Designing a minibinder against a Zn-ribbon OB-fold protein

A phenylalanine in one of the target's loops is the landmark of this site, with an arginine on either side of it and a largely hydrophobic strand surface nearby. The target is a Zn-ribbon domain-containing OB-fold protein from an Actinomycetes bacterium, and the binder is a helical 65-residue miniprotein. All structures and outcomes here are computed predictions, untested by experiment.

Target sequence: MDPAAREFYRRLAEDGSLATTRCETCRRTSFPPRVRCPGCGAPQEWVELPRRGRLHAFTTQETAARFRAPAVLALTELGEAVLPGIVNAPYESLAIGQEVHVELRREPETGLTLLGFEPA

Starting binder: QSAAELFQEFFKNNTPEELFELQHMLLGADKPVDEMSEEELRERYTPEQIEALKRLSAILKAANQ

Backbone model:
């Protein structure tokens, strides 16, 4: 596992911290976290993400074999970053821009944390 | 075409399990997927994974601008 991924999951597991990286030079916060800025190659710092955000995009898929249904694939805005994850709500109840909050889930086979979301 | 529209179009047939696997692979890369050589990609991923990773990476890059 690469250093940024290890640190992302370590922060979640040990500190209860949902964090990503922000470029020290261009100040852009983005997902996924990286050691170096994808835009300019400069070093990055770790920054905490808010646990409330807004639905940026979602798909029609609601059924999952391994996860709680309904499970809608989504992109969410948490502060300045946009993250992929799962929203537990029926597809027809969702609207772009609606408020959601983070609900982290541990994936049993890997022990890694899945970025989950609930309607506010 | 917006990142939201691209995400909906590309991932409409993907499952939560597939998205989780793509997220894990994307987080495991030490540089952006679009900066990896074709040889580096083939050494690590299947052709289907490479296509999906490139699409997700591009969508996230557009959304995080």
């Amino acid at each position: 596992m690469d250093p940024a991924a290890r640190e992302f999951y370590r922060r979640l597991a040990e500190d209860g911290s949902l964090a990503t990286t922000r470029c020290e030079t261009c100040r852009r916060t983005s997902f996924p976290p990286r050691v170096r800025c994808p835009g300019c190659g400069a070093p990055q710092e770790w920054v905490e993400l808010p646990r409330r955000g807004r639905l940026h995009a979602f798909t029609t898929q609601e059924t999952a074999a391994r996860f709680r249904a309904p499970a809608v694939l989504a992109l969410t805005e948490l502060g300045e970053a946009v993250l992929p994850g799962i929203v537990n709500a029926p597809y027809e109840s969702l609207a772009i821009g609606q408020e959601v909050h983070v609900e982290l889930r541990r994936e049993p086979e890997t022990g890694l944390t899945l970025l989950g979301f609930e309607p506010a | 075409q917006s990142a939201a529209e691209l995400f909906q179009e590309f991932f409409k047939n993907n499952t939560p399990e597939e998205l989780f696997e793509l997220q894990h692979m994307l987080l495991g890369a030490d540089k952006p997927v679009d900066e990896m050589s074709e040889e580096e990609l083939r050494e690590r991923y299947t052709p289907e994974q490479i296509e999906a990773l490139k699409r997700l990476s591009a969508i996230l890059k557009a959304a995080n601008q």

At the outset, binder Phe7 lies against the target's strands around Leu73 and Leu75, binder Pro16 and Glu17 meet the Phe67 loop, and the binder's second and fourth helices cover further hydrophobic surface. Every substitution is in the binder, and each variant is compared with the baseline, meaning the best design up to that point.

1. Changing proline 16 to valine and glycine 28 to serine appears to boost predicted binding. In the loop after the first helix, Val16 keeps proline's contacts with target Ala64, Phe67 and Leu73 and trades Ile86 for Ala71. Ser28, ending the second helix, reaches target Met1. Binder Phe11 also settles against target Thr59, Gln61 and Leu73, so the first helix may be reseating. Neither substitution can be credited alone, and both enter the baseline.

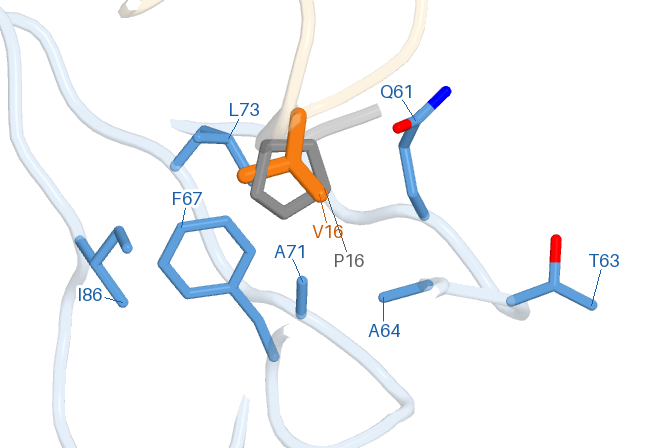
Proline 16 to valine near target Ala64, Phe67, Ala71 and Leu73, with the old side chain gray, the new one orange and target residues blue. These views use one predicted model apiece and draw its polar contacts as dashes; the text counts only contacts that most of the models share.

2. Relative to the baseline, glutamate 17 to aspartate with alanine 29 to methionine greatly weakens the modelled association. Asp17 still hydrogen bonds to the backbone of target Ala65 and Arg66 but loses contact with Ala64 and Phe67, plausibly because it is a methylene shorter. Met29, in a loop, only grazes the target. The baseline stands.

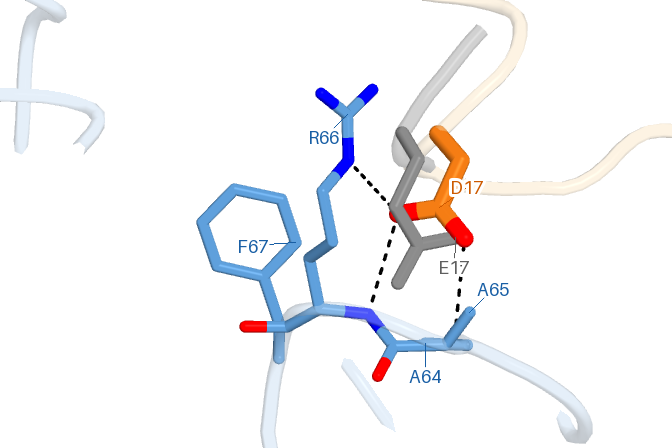
Glutamate 17 to aspartate beside target Ala64, Ala65, Arg66 and Phe67.

3. With glutamate 17 to tyrosine and phenylalanine 20 to isoleucine, predicted binding improves. The binder shifts: residue 17 gives up its hold on the target loop and hydrogen bonds through its backbone to target Gln61. On the second helix, Ile20 leaves the ring's site by target Phe67, Leu73 and Ile86 and sits against Glu107, Leu112 and Leu114. Binder Glu18 now meets target Phe67, and binder Gln8 bonds to the backbone of target Phe58. The gain may come from this reseating as a whole, and both substitutions are carried forward.

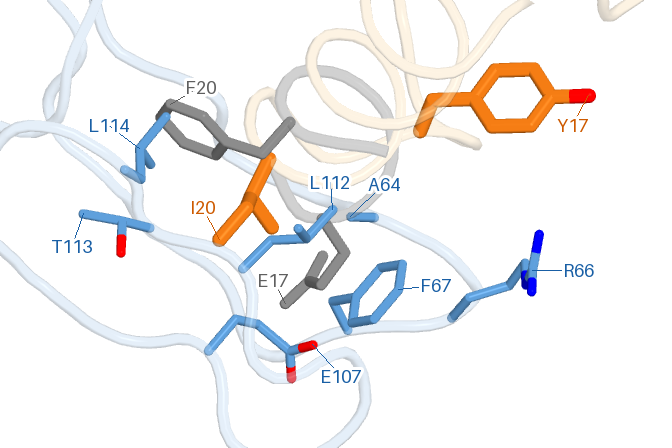
Phenylalanine 20 to isoleucine and glutamate 17 to tyrosine, with target Arg66, Phe67, Glu107, Leu112 and Leu114.

4. In the model, tyrosine 17 to glutamate with leucine 27 to proline appears to compromise binding severely. Glu17 forms a salt bridge with target Arg66 in place of the backbone bond to Gln61. Pro27 keeps target Tyr9 but loses Ala5, and a proline, lacking an amide hydrogen, may distort the second helix. Neither is kept.

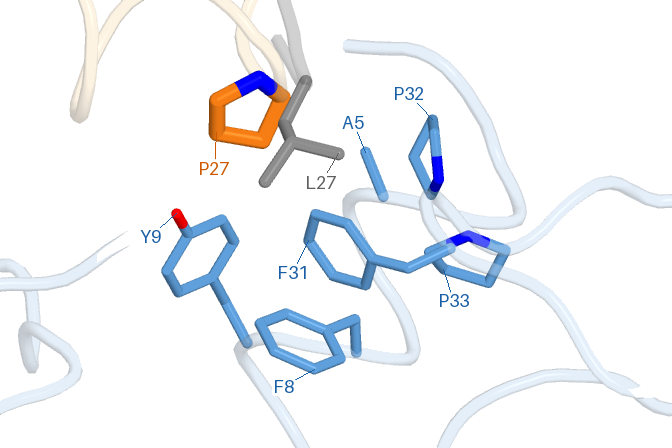
Leucine 27 to proline near target Ala5, Tyr9, Phe31 and Pro32.

5. Pairing tyrosine 17 to glutamate with arginine 44 to glutamine weakens the predicted association sharply. Position 44, on the third helix, has no lasting target contact with either residue, so suspicion falls mainly on 17. Glu17 again pairs with target Arg66, while binder Glu18 loses target Phe67 and binder Leu19 loses target Pro84. The salt bridge apparently does not repay that lost packing, and the baseline stays.

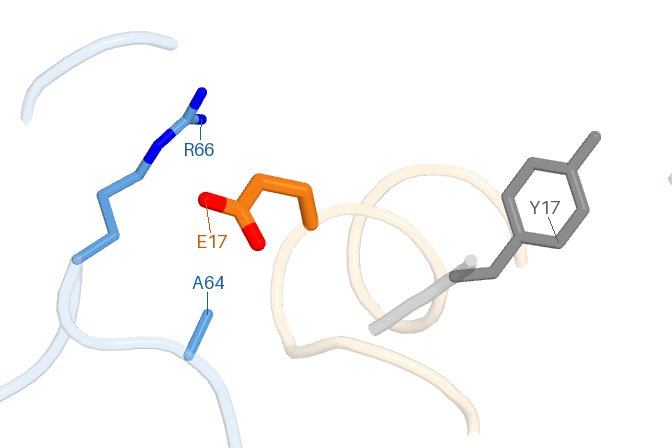
Tyrosine 17 to glutamate near target Ala64 and Arg66, with the old binder laid onto the new pose.

6. For phenylalanine 7 to leucine with leucine 27 to glutamine, computed binding suffers badly. In the baseline, the Phe7 ring on the first helix spans target Phe58, Thr59, Leu73, Ala74 and Leu75, while Leu27 meets target Ala5 and Tyr9. The variant cannot be placed reliably, so its contacts are unknown. Shrinking one hydrophobic anchor while making another polar may be too much, and both are dropped.

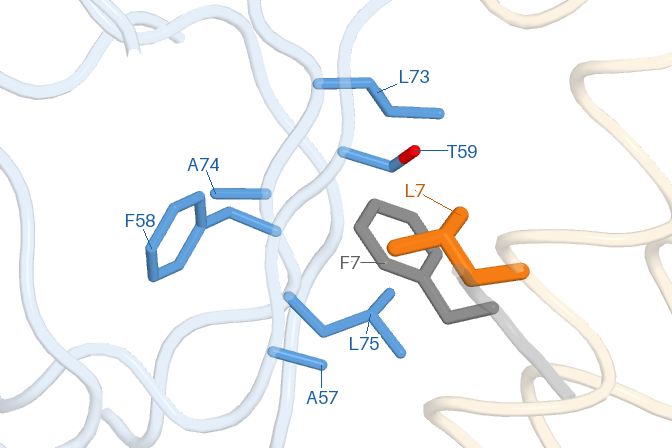
Phenylalanine 7 to leucine by target Phe58, Thr59, Leu73 and Leu75.

7. Isoleucine 20 to phenylalanine with alanine 63 to leucine appears to reduce predicted binding. Phe20 retains target Glu107 and Leu114 but misses Leu112, and binder Glu21 loses its salt bridge to target Arg66. On the fourth helix, Leu63 adds target Leu75 to its contact with Val82. The extra bulk may unsettle the neighbouring contacts, and the baseline is retained.

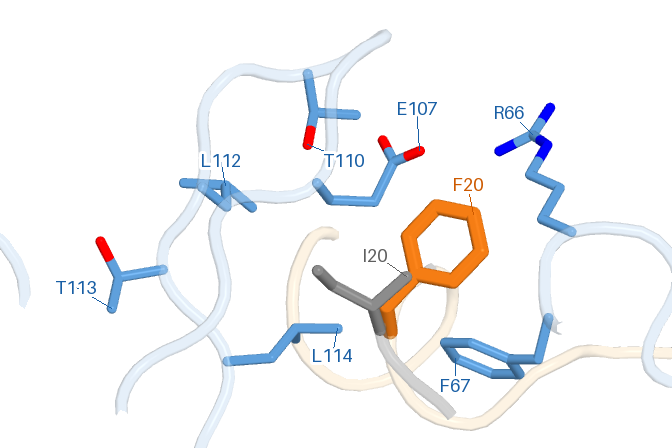
Isoleucine 20 to phenylalanine among target Phe67, Glu107, Leu112 and Leu114.

8. Against the baseline, glutamate 18 to leucine with isoleucine 20 to leucine markedly weakens the modelled association. In the binder's loop, Leu18 still touches target Phe67 but loses Ala64 and cannot make glutamate's hydrogen bond to the Arg68 backbone. Leu20 keeps target Leu114 but exchanges Glu107 and Leu112 for Phe67 and Ile86. Leucine and isoleucine are isomers, so shape seems to matter here. Neither is adopted.

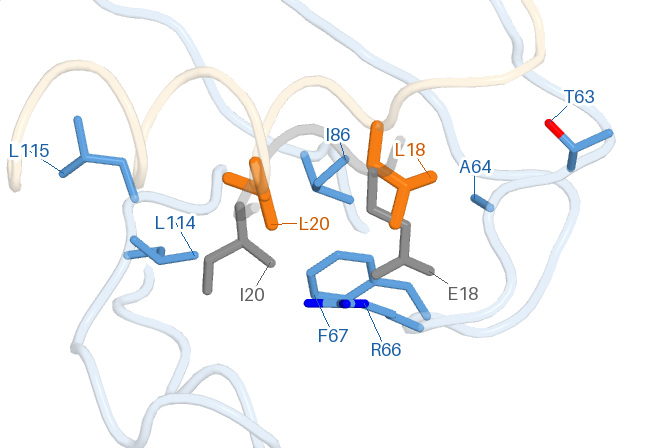
Glutamate 18 to leucine and isoleucine 20 to leucine, with target Ala64, Phe67, Ile86 and Leu114.

9. With isoleucine 20 to leucine and glutamine 23 to glycine, predicted binding suffers. Leu20 again picks up target Phe67 and loses Leu112, which binder His24 also releases. Gly23 removes a hydrogen bond to the backbone of target Thr113 and may loosen the second helix. Both substitutions take contacts from the same target strand, and the baseline is unchanged.

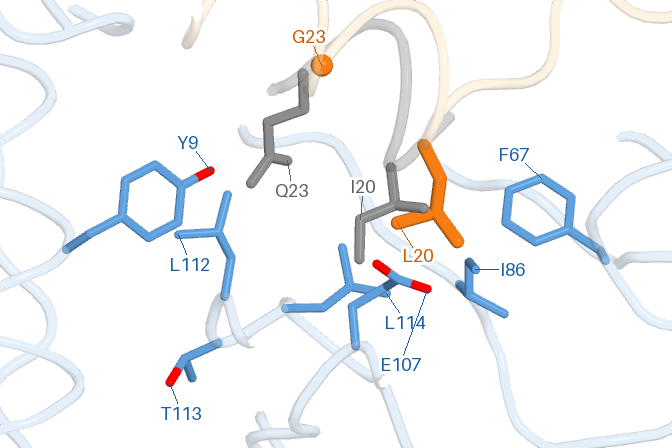
Isoleucine 20 to leucine and glutamine 23 to glycine, with target Phe67, Leu112, Thr113 and Leu114.

10. By the model, leucine 27 to phenylalanine with asparagine 64 to histidine appears to compromise binding. Phe27 extends beyond target Ala5 and Tyr9 to Phe8, Phe31, Pro32 and Pro33. His64, on the fourth helix, preserves the bond to the target Val82 backbone and adds Ser30, Phe31 and Ala81. These richer contacts do not explain the decline, and the pair is set aside.

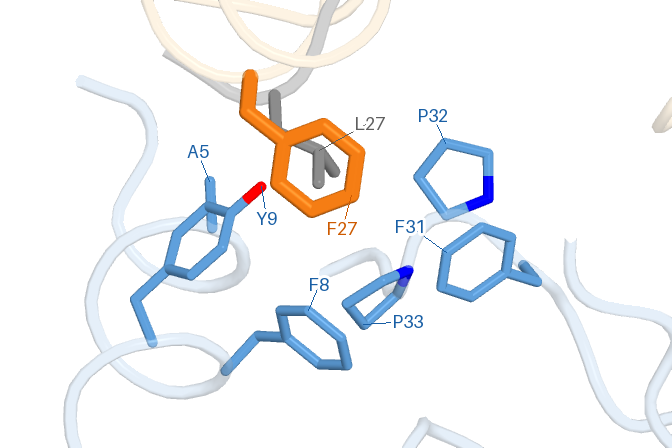
Leucine 27 to phenylalanine among target Ala5, Phe8, Tyr9, Phe31 and Pro32.

11. Glutamate 18 to glutamine with aspartate 30 to histidine weakens the computed association. Gln18 stays against target Ala64 and Phe67 but loses the bond to the Arg68 backbone, suggesting that a charged carboxylate is the better acceptor here. Loop position 30 only brushes the target's N-terminus with either residue, though binder Gln23 also loses its bond to target Thr113. The baseline holds.

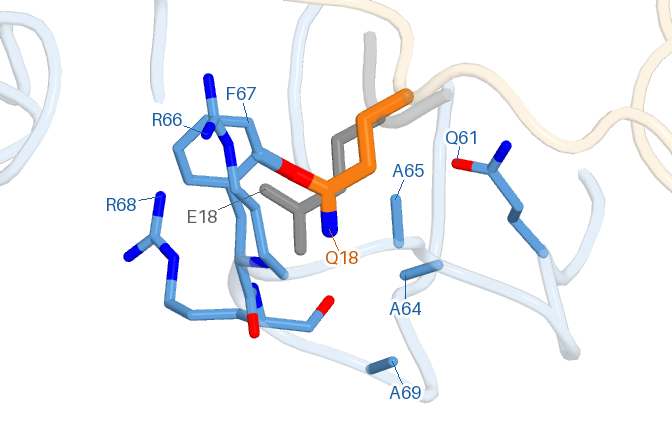
Glutamate 18 to glutamine beside target Ala64, Phe67 and Arg68.

12. For lysine 12 to glutamate with glutamate 18 to tyrosine, predicted binding suffers heavily. Position 12, on the first helix, remains marginal near target Thr59. Tyr18 lies against target Phe67, Arg68 and Ala71, but the Arg68 backbone bond is gone, as with leucine and glutamine. Aromatic contact seems a poor replacement, although the charge reversal at 12 may contribute. Both are discarded.

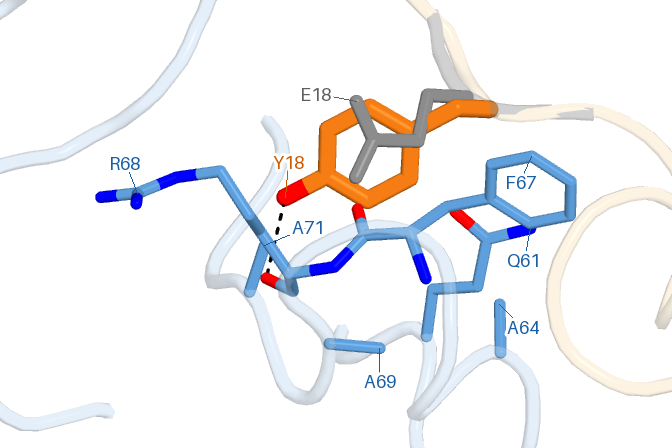
Glutamate 18 to tyrosine near target Phe67, Arg68 and Ala71.

13. Phenylalanine 7 to threonine with threonine 15 to phenylalanine appears to compromise predicted binding severely. The model finds no dependable placement for this variant. Loop residue Thr15 only skims target Thr63 in the baseline, so the likelier cause is the small, polar Thr7 failing to cover the target's Leu73 and Leu75 patch. The baseline remains.

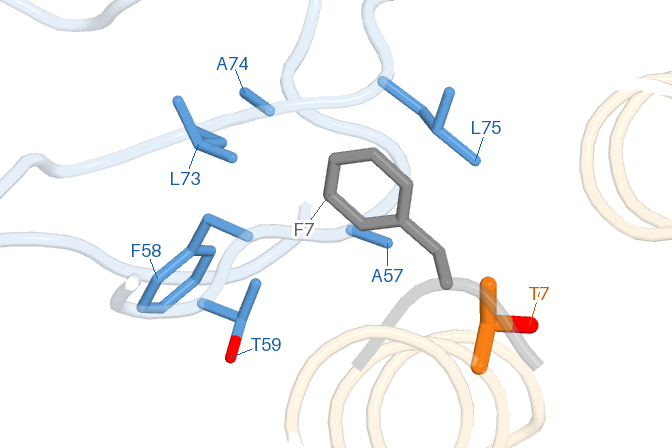
Phenylalanine 7 to threonine by target Phe58, Leu73 and Leu75, with the variant laid onto the earlier design's pose.

14. Compared with the baseline, phenylalanine 7 to leucine with isoleucine 20 to leucine greatly weakens the modelled association. Leu7 gains target Ala57 but no longer reaches Leu73 or Ala74, and binder Gln8 loses its bond to the target Phe58 backbone. Leu20 once more leaves target Leu112 for Phe67. Keeping both positions hydrophobic is seemingly insufficient, and neither substitution is kept.

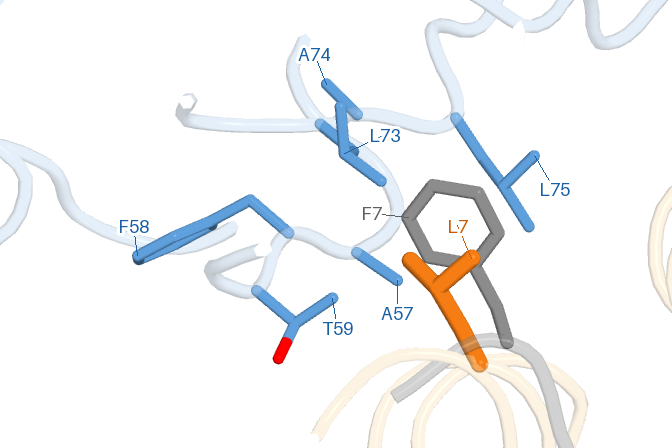
Phenylalanine 7 to leucine with target Ala57, Phe58, Leu73, Ala74 and Leu75.

15. With lysine 12 to tryptophan and threonine 15 to serine, computed binding suffers greatly. Trp12, like lysine, hardly engages target Thr59 and Thr60, while Ser15 gains a hydrogen bond from its backbone to target Thr63. The contacts leave so large a drop unexplained. The baseline stays.

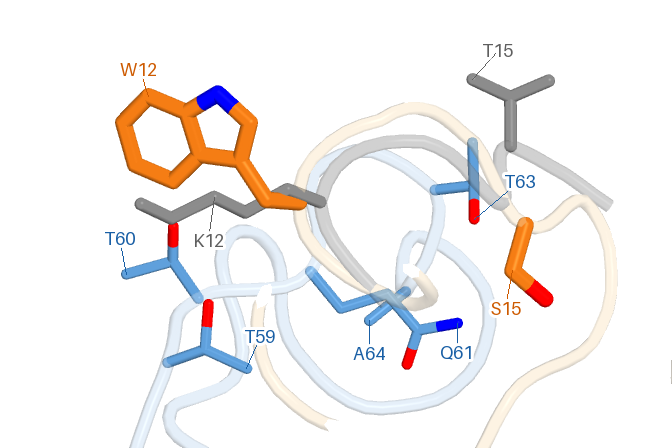
Threonine 15 to serine and lysine 12 to tryptophan, near target Thr59, Thr60 and Thr63.

16. Valine 16 to proline with tyrosine 17 to glutamate appears to lower predicted binding. This restores the starting loop. Val16 has only glancing contacts in the baseline, whereas Pro16 meets target Ala64, Phe67, Ala71 and Leu73, and Glu17 regains its bonds to the Ala65 and Arg66 backbone. However, binder Glu18 loses target Phe67 and binder Phe11 loses target Leu73. The two loop arrangements seem to compete, and the baseline's is retained.

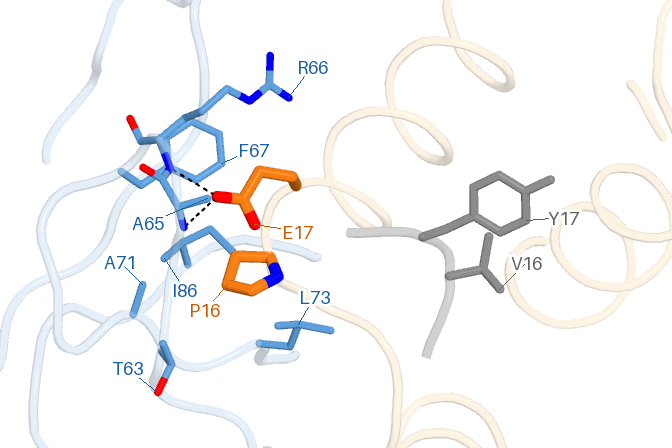
Valine 16 to proline and tyrosine 17 to glutamate near target Ala65, Arg66, Phe67 and Leu73, with the old binder laid onto the new pose.

17. Phenylalanine 7 to leucine with leucine 26 to phenylalanine sharply weakens the predicted association. Position 26, on the second helix, has no persistent target contact either way. Leu7 again falls short of target Leu73 and Ala74, and binder Gln8 loses its bond to target Phe58. The repeated pattern implicates the missing ring, though it is never changed alone. Neither substitution is kept.

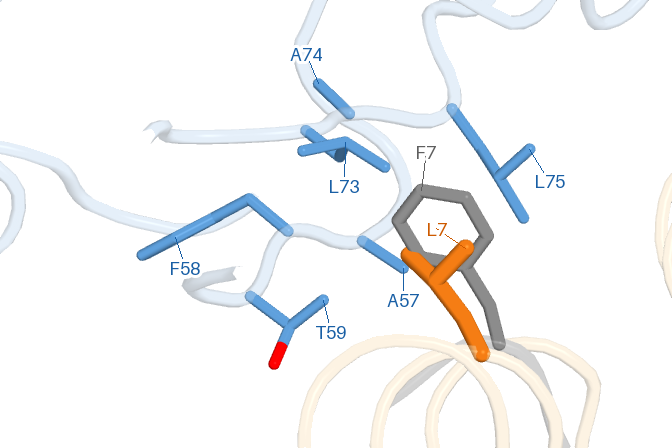
Phenylalanine 7 to leucine against target Ala57, Phe58, Thr59 and Leu75.

The best design overall is variant 3, carrying Val16, Tyr17, Ile20 and Ser28. Its interface is confidently modelled, and its predicted binding is far better than the starting binder's.

Final binder: QSAAELFQEFFKNNTVYELIELQHMLLSADKPVDEMSEEELRERYTPEQIEALKRLSAILKAANQ

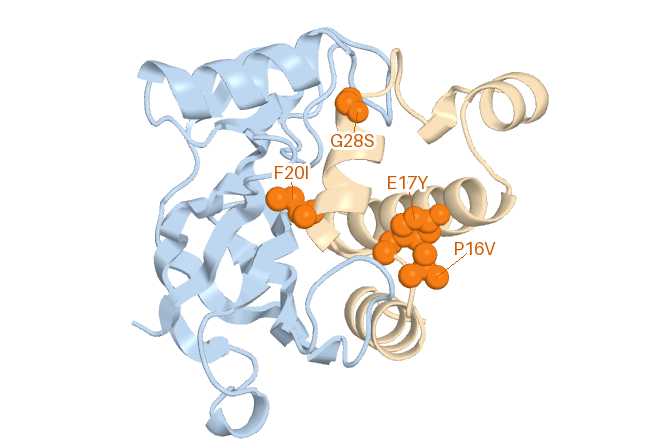
The whole final complex, with the target pale blue, the binder pale orange and side chains that differ from the start as orange spheres.

Since substitutions always come in pairs, preferences at single positions are inferences. The predictions favor phenylalanine at binder position 7, covering the target surface from Phe58 to Leu75, supported by binder Gln8 and Phe11. At the target's Phe67 loop they favor binder Glu18, which combines packing with a hydrogen bond to the Arg68 backbone, along with binder Tyr17 and a salt bridge from binder Glu21 to target Arg66. Against target Leu112 and Leu114 they favor a β-branched isoleucine at binder position 20, with binder Gln23 bonding to the target Thr113 backbone. Binder Leu27 supplies a medium-sized hydrophobe for target Ala5 and Tyr9, while binder Leu60, Ala63 and Asn64 cover target Phe31, Val82 and Pro84.

The predictions argue against smaller residues at binder position 7, returning glutamate to 17, removing the carboxylate at 18, leucine or phenylalanine at 20, and proline or glycine within the second helix. Added bulk or a new salt bridge is no guarantee of a predicted gain, particularly when neighbouring contacts are lost.